User: A leucine flanked by a cysteine and a phenylalanine sits in a loop of my target, the ferredoxin-type protein NapF from Pseudomonadota. How does this nanobody meet that site?

Target sequence: MQFLRGDFNGKETPLRPPWAIAESLFTEICTNCGECISHCPTHIIKSARANFPVIDFSSGECLFCEQCVDVCKPQALLKSRAETPWAIKASINETTCIAYQGVECRSCFDPCEARAIQMPPRLGGISVPVLNSNDCTGCGACFSLCPVQAITMKHLSAIQ

Starting nanobody: EVQLVESGGGLVQPGGSLRLSCAASGFTISSHHMSWVRQAPGKGLEWIGRIYRHGIIIYNPSLKSLVTISRDNSKNTLYLQMNSLRAEDTATYYCARQIYPWGLRDFGNYIWGQGTTVTVSS

Co-folded model of the target and the binder:
Amino acid sequence: MQFLRGDFNGKETPLRPPWAIAESLFTEICTNCGECISHCPTHIIKSARANFPVIDFSSGECLFCEQCVDVCKPQALLKSRAETPWAIKASINETTCIAYQGVECRSCFDPCEARAIQMPPRLGGISVPVLNSNDCTGCGACFSLCPVQAITMKHLSAIQ
Amino acid sequence: EVQLVESGGGLVQPGGSLRLSCAASGFTISSHHMSWVRQAPGKGLEWIGRIYRHGIIIYNPSLKSLVTISRDNSKNTLYLQMNSLRAEDTATYYCARQIYPWGLRDFGNYIWGQGTTVTVSS
């Protein structure tokens, strides 16, 4: 079997479904059963390397509906009462974002239920999106709606 | 001011059907995730289902065959249709607005309605 991805230097953790246990344990506990994939109502959970599940926000957003957790018999996805679903956050590439280039755009602001993206008024100019990662839930609604792909979804620790 | 007012409760025979309404004011229901929750006498809260702002509906699996959630955005009203009711469905039924999108059973994460009581009895 041949793999064409040469990412041996990266320390990037894959984007696992919400409430995934620690990555080092996840690959030991997950049975690659595919139940989380088939039960995701927005179809954002895909099979990836070694049939482990990953999130692909190009298909939509996470509803935090807990369907994937409910069907995960080995408990590789395990919700505790106090935990947030994940550490995934959005970030805006200001170089790519057309609002920063002077084109009126609200595509990431309108769907942001957490209000992590704001569009402050600007005297004489077009408002630009400003993202506060502390408020971001990582749902991915803004990612799929950005017309120029200026949104990146990453773990908070990887954003540096 | 955000308000949620449920109505349509009352006494119903076993096997009967009932539709509950939740009139919302102070916000637009189609812009939020909305839930139905019930509490039987002397029991804890039980989440029934959620309708997401874009129209997807997720039900508690144990109740999925018994209930249907819908909304009428022109009336800013959420509905719960219940069929084939049994005595164990006797409860106070609440509609609620989600504050955060997760924590379906984290009932501190809700803005609550007043509740409407359904009694299923001969």
């Amino acid at each position: 079997m041949q793999f064409l991805r040469g990412d041996f230097n990266g320390k990037e953790t894959p984007l696992r479904p919400p409430w995934a246990i620690a990555e080092s344990l996840f690959t030991e506990i997950c049975t690659n059963c595919g139940e989380c994939i088939s039960h995701c109502p927005t179809h954002i959970i895909k099979s990836a390397r070694a049939n482990f599940p990953v999130i692909d926000f190009s298909s939509g957003e996470c509803l935090f509906c807990e369907q994937c957790v409910d069907v995960c018999k080995p408990q590789a996805l395990l919700k505790s009462r106090a935990e947030t679903p994940w550490a995934i956050k959005a970030s805006i590439n200001e170089t790519t974002c057309i609002a920063y280039q002077g084109v009126e755009c609200r595509s990431c602001f309108d769907p942001c239920e957490a209000r992590a993206i704001q569009m402050p008024p600007r005297l004489g100019g077009i408002s630009v999106p400003v993202l506060n990662s502390n408020d971001c839930t990582g749902c991915g609604a803004c990612f799929s709606l950005c017309p120029v792909q200026a949104i990146t979804m990453k773990h908070l620790s990887a954003i540096q | 001011e955000v308000q949620l007012v449920e109505s349509g409760g009352g006494l119903v025979q076993p096997g009967g059907s009932l539709r509950l309404s939740c009139a919302a004011s102070g916000f637009t229901i189609s812009s939020h995730h909305m839930s139905w929750v019930r509490q039987a006498p002397g029991k804890g809260l039980e989440w029934i289902g959620r309708i997401y702002r874009h129209g997807i509906i997720i039900y508690n699996p144990s109740l999925k065959s018994l209930v249907t959630i819908s909304r009428d955005n022109s009336k800013n009203t959420l509905y719960l249709q219940m069929n084939s009711l049994r005595a164990e469905d006797t409860a106070t039924y609440y509609c609620a607005r989600q504050i955060y999108p997760w924590g379906l059973r984290d009932f501190g994460n809700y803005i609550w309605g007043q509740g409407t009581t359904v009694t299923v009895s001969s």

Advisor: The structures and binding effects discussed here all come from computation rather than measurement. Numbering runs sequentially along each chain, not by an antibody scheme.

That leucine, target L63, lies against Y52, H54 and I56 of the binder's CDR2 loop. Binder R53 forms a salt bridge with target E61, and H33 in CDR1 hydrogen-bonds to target E113. In CDR3, W102 rests among target W19, F64, P85 and T137. This design is our initial reference.

User: What does W102Y+G108E do in CDR3?

Advisor: The mutant is predicted to bind about as well as the reference, which stays. Tyrosine only grazes target F64, giving up the tryptophan's broad contact, while binder position 108 has no lasting contact either way. The contacts don't explain why that loss is tolerated.

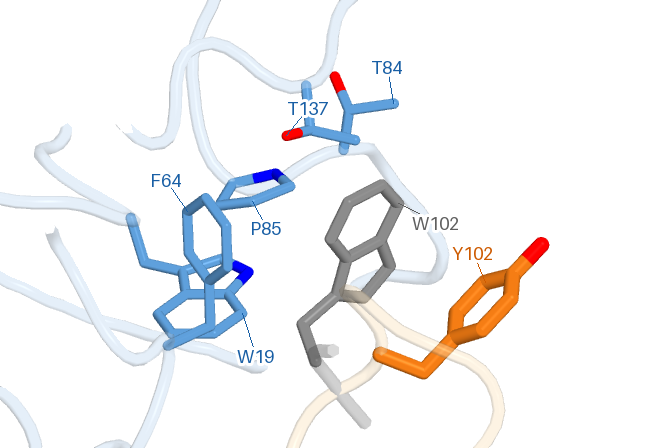
W102Y near target W19, F64, P85 and T137, with the old side chain gray, the new one orange and target residues blue. The close-ups each come from a single predicted structure, whose polar contacts are dashed; the description keeps to bonds found in a majority of the models.

User: And R50K+Y52S in CDR2?

Advisor: Predicted binding is weaker, so neither edit is kept. Binder Y52 lies against target L63 and hydrogen-bonds to its backbone, whereas R50 only brushes it. The mutant cannot be placed reliably. Losing the ring is a plausible cause, though the edits aren't separated.

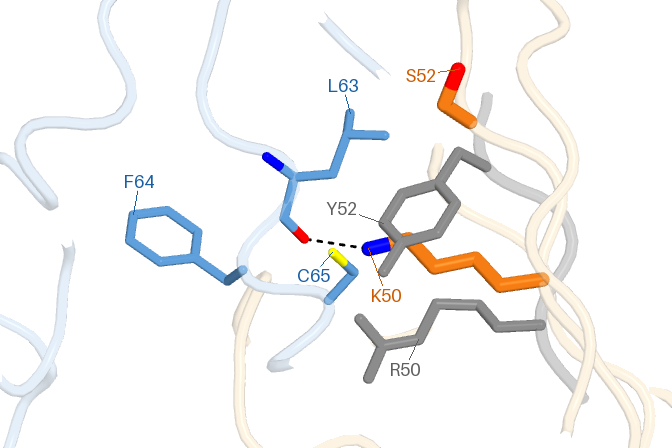
R50K+Y52S beside target L63, F64 and C65.

User: How about H33N+H54K?

Advisor: Predicted binding is essentially unchanged, and the reference stands. In CDR1, asparagine loses the histidine's hydrogen bond to target E113. In CDR2, position 54 trades contact with target L63 for a salt bridge to E61. Binder W102 also reaches target T84, so gains and losses may cancel.

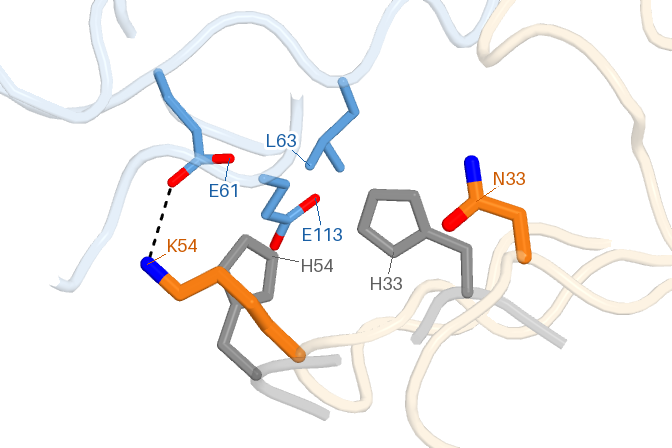
H33N+H54K with target E61, L63 and E113.

User: What about H33G alone?

Advisor: This mutant is predicted to bind more tightly and becomes the reference. Glycine gives up the side-chain hydrogen bond and hardly meets target E113, while binder W102 gains target T84. Removing the side chain may let CDR1 settle more comfortably, an inference the contacts alone don't establish.

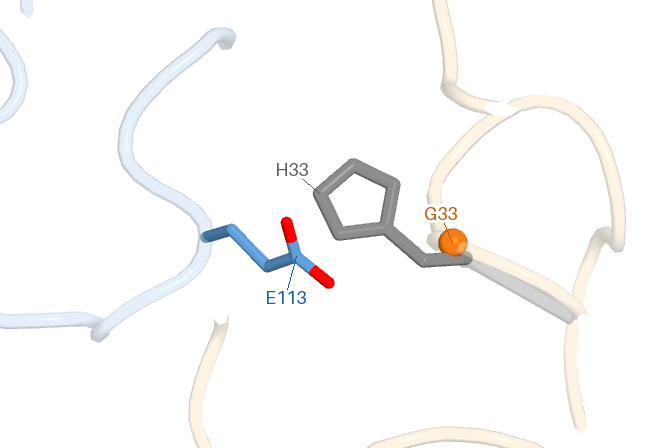
H33G next to target E113.

User: With G33 in place, what does Y52F+W102Y do?

Advisor: It is predicted to bind about equally well, so the reference holds. Binder F52 keeps target L63 and adds C65, suggesting the tyrosine hydroxyl is dispensable. The smaller ring at binder position 102 retains target F64, P85 and T137 but loses W19 and T84.

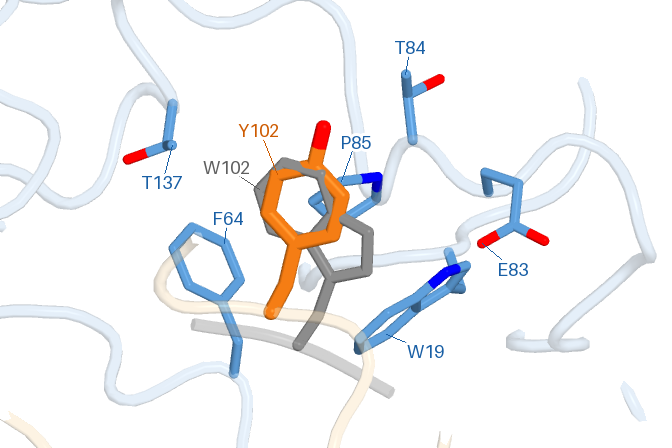
W102Y among target W19, F64, T84, P85 and T137.

User: And Y52N+L104D?

Advisor: The mutant is predicted to bind far worse and is set aside. In the reference, binder Y52 covers target L63, and L104 in CDR3 leans on target C65 and E66. No dependable pose emerges for the mutant. Asparagine may cover the leucine poorly, and aspartate could repel target E66.

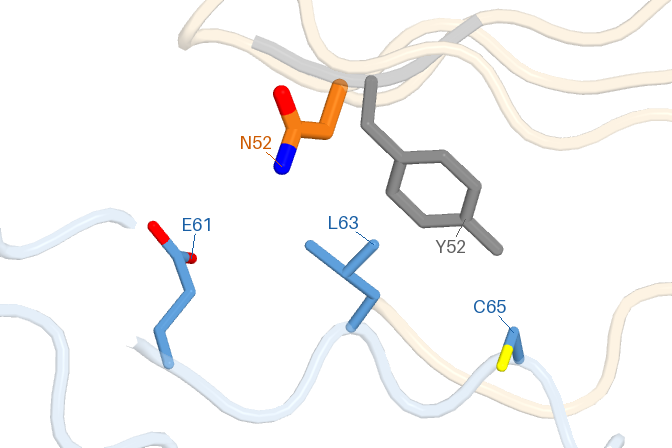
Y52N near target E61, L63 and C65.

User: What happens with the CDR2 charge reversal R53D?

Advisor: It is predicted to bind more weakly, so arginine stays. The salt bridge to target E61 disappears, and the aspartate sits near the equally negative target E113, making repulsion a likely cost. Elsewhere, binder I58 gains target L63 while binder L104 loses target E66.

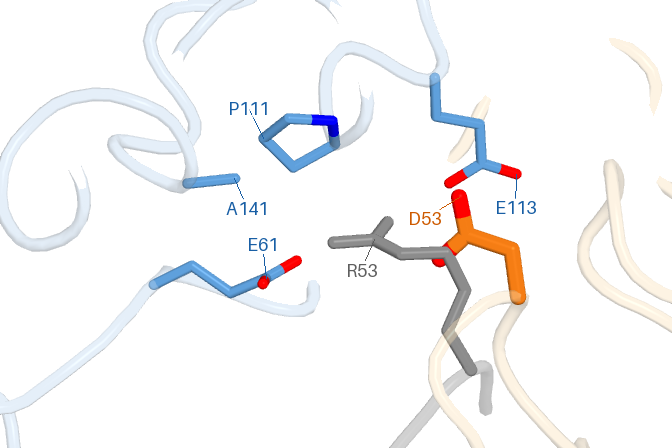
R53D with target E61, P111 and E113.

User: How does S31D+Y52R fare?

Advisor: Predicted binding is about level, and neither edit carries forward. The pose shifts: binder R52 still lies against target L63 and adds salt bridges to E61 and E113. In CDR1, position 31 swaps a faint touch on target E113 for a backbone hydrogen bond to target R115.

Binder R50 and R53 gain hydrogen bonds to the target backbone, but R53 loses its salt bridge, and binder I58 and P101 leave target Q67 and F64. Arginine's long, flat-tipped side chain may substitute for the ring in this rearranged interface.

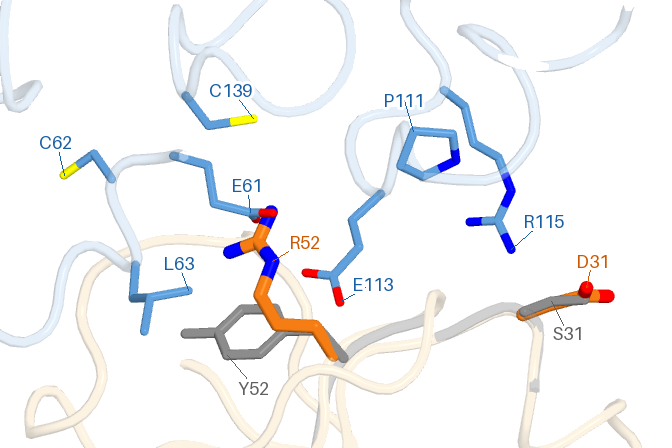
S31D+Y52R near target E61, L63, E113 and R115, with the old binder laid onto the new pose.

User: What about S31H+H32K in CDR1?

Advisor: The prediction shows no real change in binding, leaving the reference as it is. Binder position 31 still only skims target E113. K32 keeps the histidine's contact with that glutamate and hydrogen-bonds to its backbone, while binder R53 bonds to the backbone of target P111. Such bonds may merely replace ones made with water.

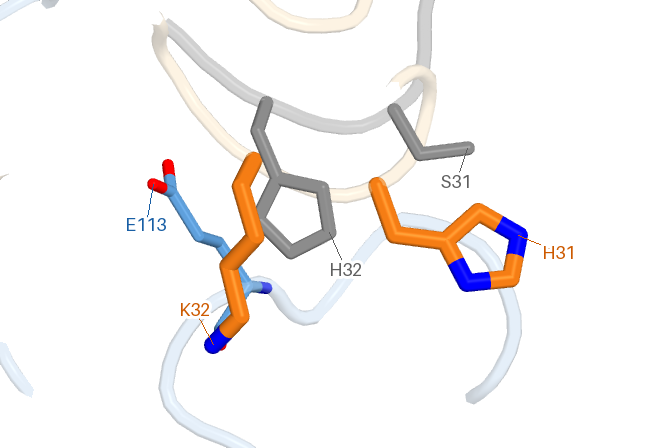
S31H+H32K beside target E113.

User: And Y52N+I58L?

Advisor: Much weaker binding is predicted, so both edits are dropped. Binder I58 normally meets target P41, C65 and Q67, alongside the tyrosine's contact with target L63. The mutant's placement is too uncertain to assign contacts. Since leucine is a conservative replacement, suspicion falls on the recurring Y52N.

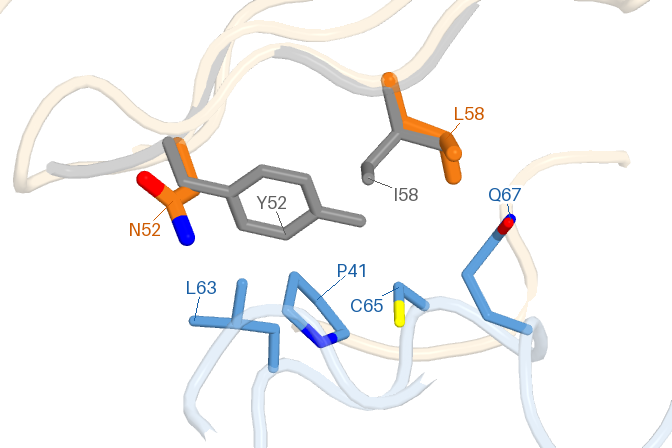
Y52N+I58L laid onto the earlier design's pose, near target P41, L63, C65 and Q67.

User: What does L104I do?

Advisor: It is predicted to bind much like the reference, which keeps its leucine. Isoleucine preserves this CDR3 position's contacts with target C65 and E66, and its backbone hydrogen-bonds to E66. Either hydrophobic shape seems to fit.

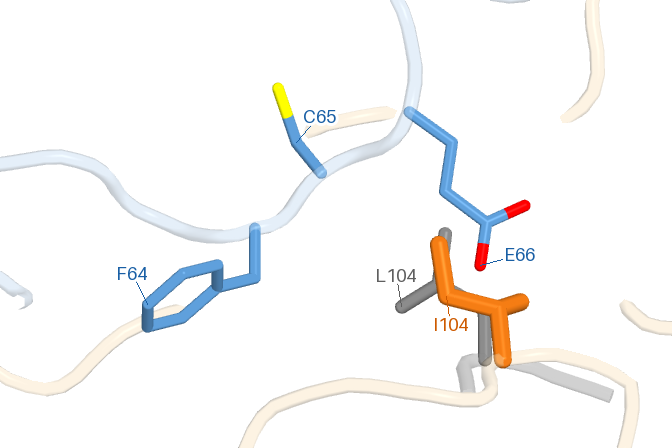
L104I with target F64, C65 and E66.

User: How about Y52N+I58W?

Advisor: This mutant is predicted to bind far more weakly and isn't retained. The reference's CDR2 contacts with target L63, P41, C65 and Q67 give way to an unresolved pose. Tryptophan could be too bulky, but Y52N now accompanies a large predicted loss with three different partners, making it the likelier cause.

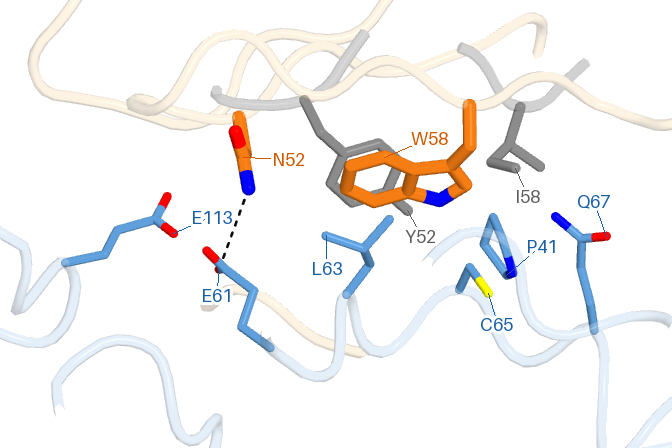
Y52N+I58W near target P41, L63, C65 and Q67.

User: And R105E in CDR3?

Advisor: Predicted binding hardly moves, so the reference stays. Arginine only brushes target E66, and glutamate makes no persistent contact. Charge probably matters little this far toward the edge of the interface.

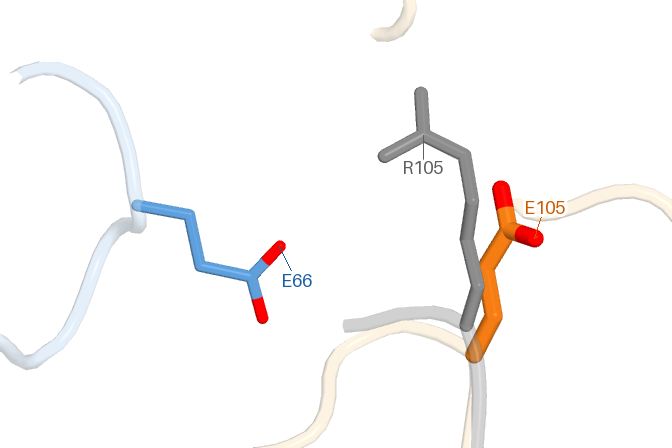
R105E near target E66.

User: What comes of Y52L+H54N?

Advisor: It is predicted to bind much worse, and the reference is unchanged. Before the edits, binder Y52 meets target L63 and binder H54 hydrogen-bonds to target E61; afterward there is no trustworthy pose. Hydrophobicity alone may not suffice at position 52, although H54N could share the cost.

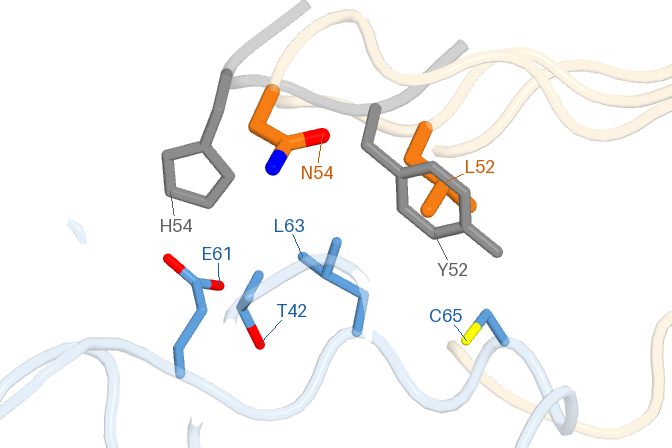
Y52L+H54N with target T42, E61, L63 and C65.

User: What about R53L?

Advisor: The mutant is predicted to bind about as tightly, and isn't adopted. Leucine gives up the salt bridge to target E61 and rests against target E113, which now pairs with binder R50, perhaps compensating. Binder I58 gains target L63 but loses Q67, and binder L104 leaves target E66.

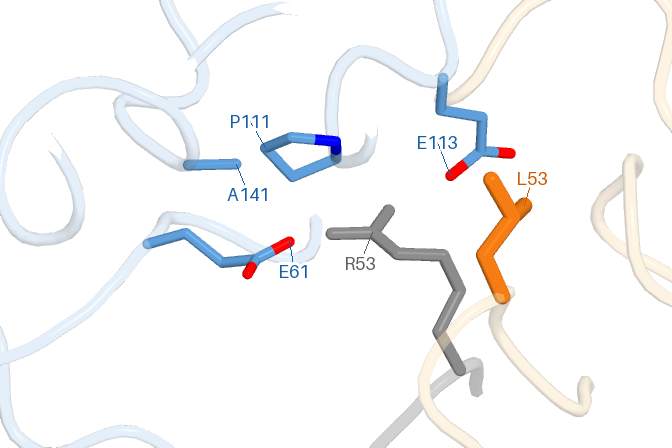
R53L beside target E61, P111 and E113.

User: And I29F+G108D, in CDR1 and CDR3?

Advisor: Tighter binding is predicted, and both edits join H33G in the reference. Neither position holds a steady contact with the target before or after. Binder R50 gains a salt bridge to target E113, while binder L104 loses target E66. An indirect effect on loop shape is possible, but neither edit can be credited alone.

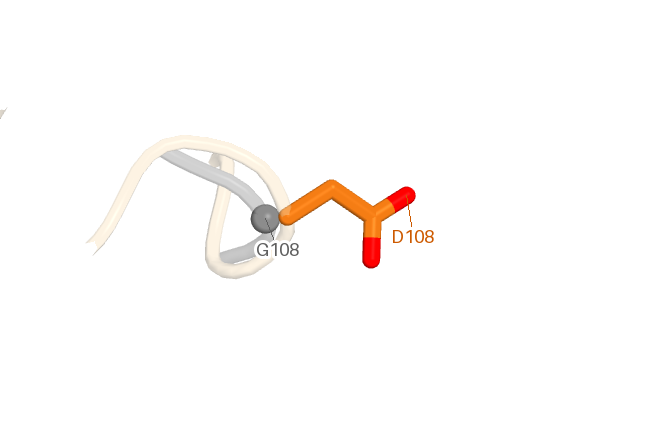
G108D, with no target residue close enough to be drawn.

User: What does H54I+Y100R do on that background?

Advisor: It is predicted to bind better and becomes the reference. Where histidine only grazes target E61 and L63, binder I54 nestles against L63, a natural hydrophobic pairing. Position 100 in CDR3 has no stable target contact with either side chain.

Binder H32 gains a hydrogen bond to the backbone of target E113, and binder I56 reaches target P41. Binder Y52 adds target C65 while losing its hydrogen bond to the L63 backbone. Better coverage of the leucine may explain the gain, but Y100R could contribute indirectly.

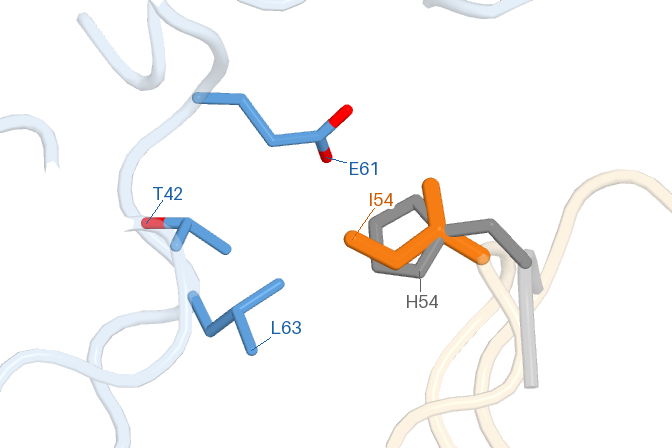
H54I near target T42, E61 and L63.

User: How does R53Y fare?

Advisor: Far weaker binding is predicted, so the reference keeps arginine. Tyrosine retains the hydrogen bond to the backbone of target P111 and lies against E61, but replaces that salt bridge with a hydrogen bond. Binder H32 loses its bond to the backbone of target E113. Since leucine is tolerated on an earlier reference, lost charge alone seems insufficient; the rigid ring may fit poorly.

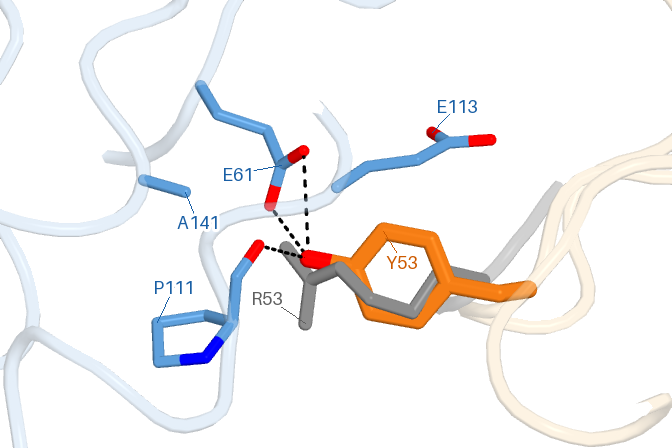
R53Y with target E61, P111, E113 and A141.

User: Which design ranks highest overall?

Advisor: The one carrying I29F+H33G+H54I+Y100R+G108D. It is predicted to bind far better than the start, with a confidently modelled interface.

Its sequence: EVQLVESGGGLVQPGGSLRLSCAASGFTFSSHGMSWVRQAPGKGLEWIGRIYRIGIIIYNPSLKSLVTISRDNSKNTLYLQMNSLRAEDTATYYCARQIRPWGLRDFDNYIWGQGTTVTVSS

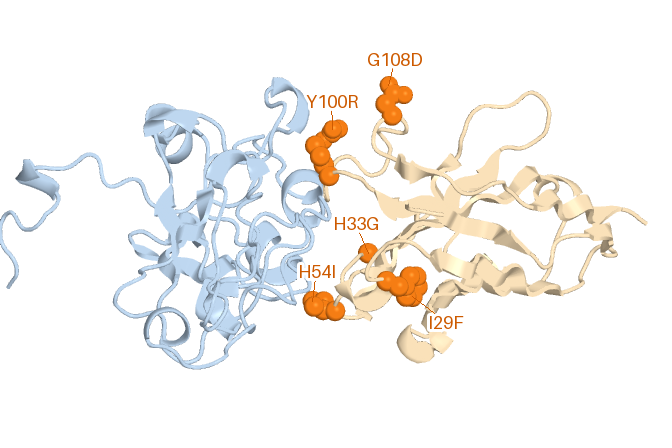
The whole final complex, with the target pale blue, the binder pale orange and side chains that differ from the start as orange spheres.

User: So what does this target want from a binder?

Advisor: The predictions favor a hydrophobic cover over target L63, built from binder Y52, I54 and I56, with I58 alongside on target Q67. Position 52 seems to need a large side chain with a flat group: tyrosine, phenylalanine or, with a shifted pose, arginine. In CDR3, they support an aromatic residue at 102 against target F64, and leucine or isoleucine at 104 near target E66.

Around acidic target E61 and E113, the favored design offers binder R53 and R50 as salt-bridge partners, though leucine is tolerated at 53. Glycine is preferred to histidine at binder position 33, where its backbone hydrogen-bonds to target E113 in that design.

The predictions argue against aspartate or tyrosine at binder position 53. They also disfavor serine, asparagine or leucine at 52, with the caveat that each of those appears only alongside another edit.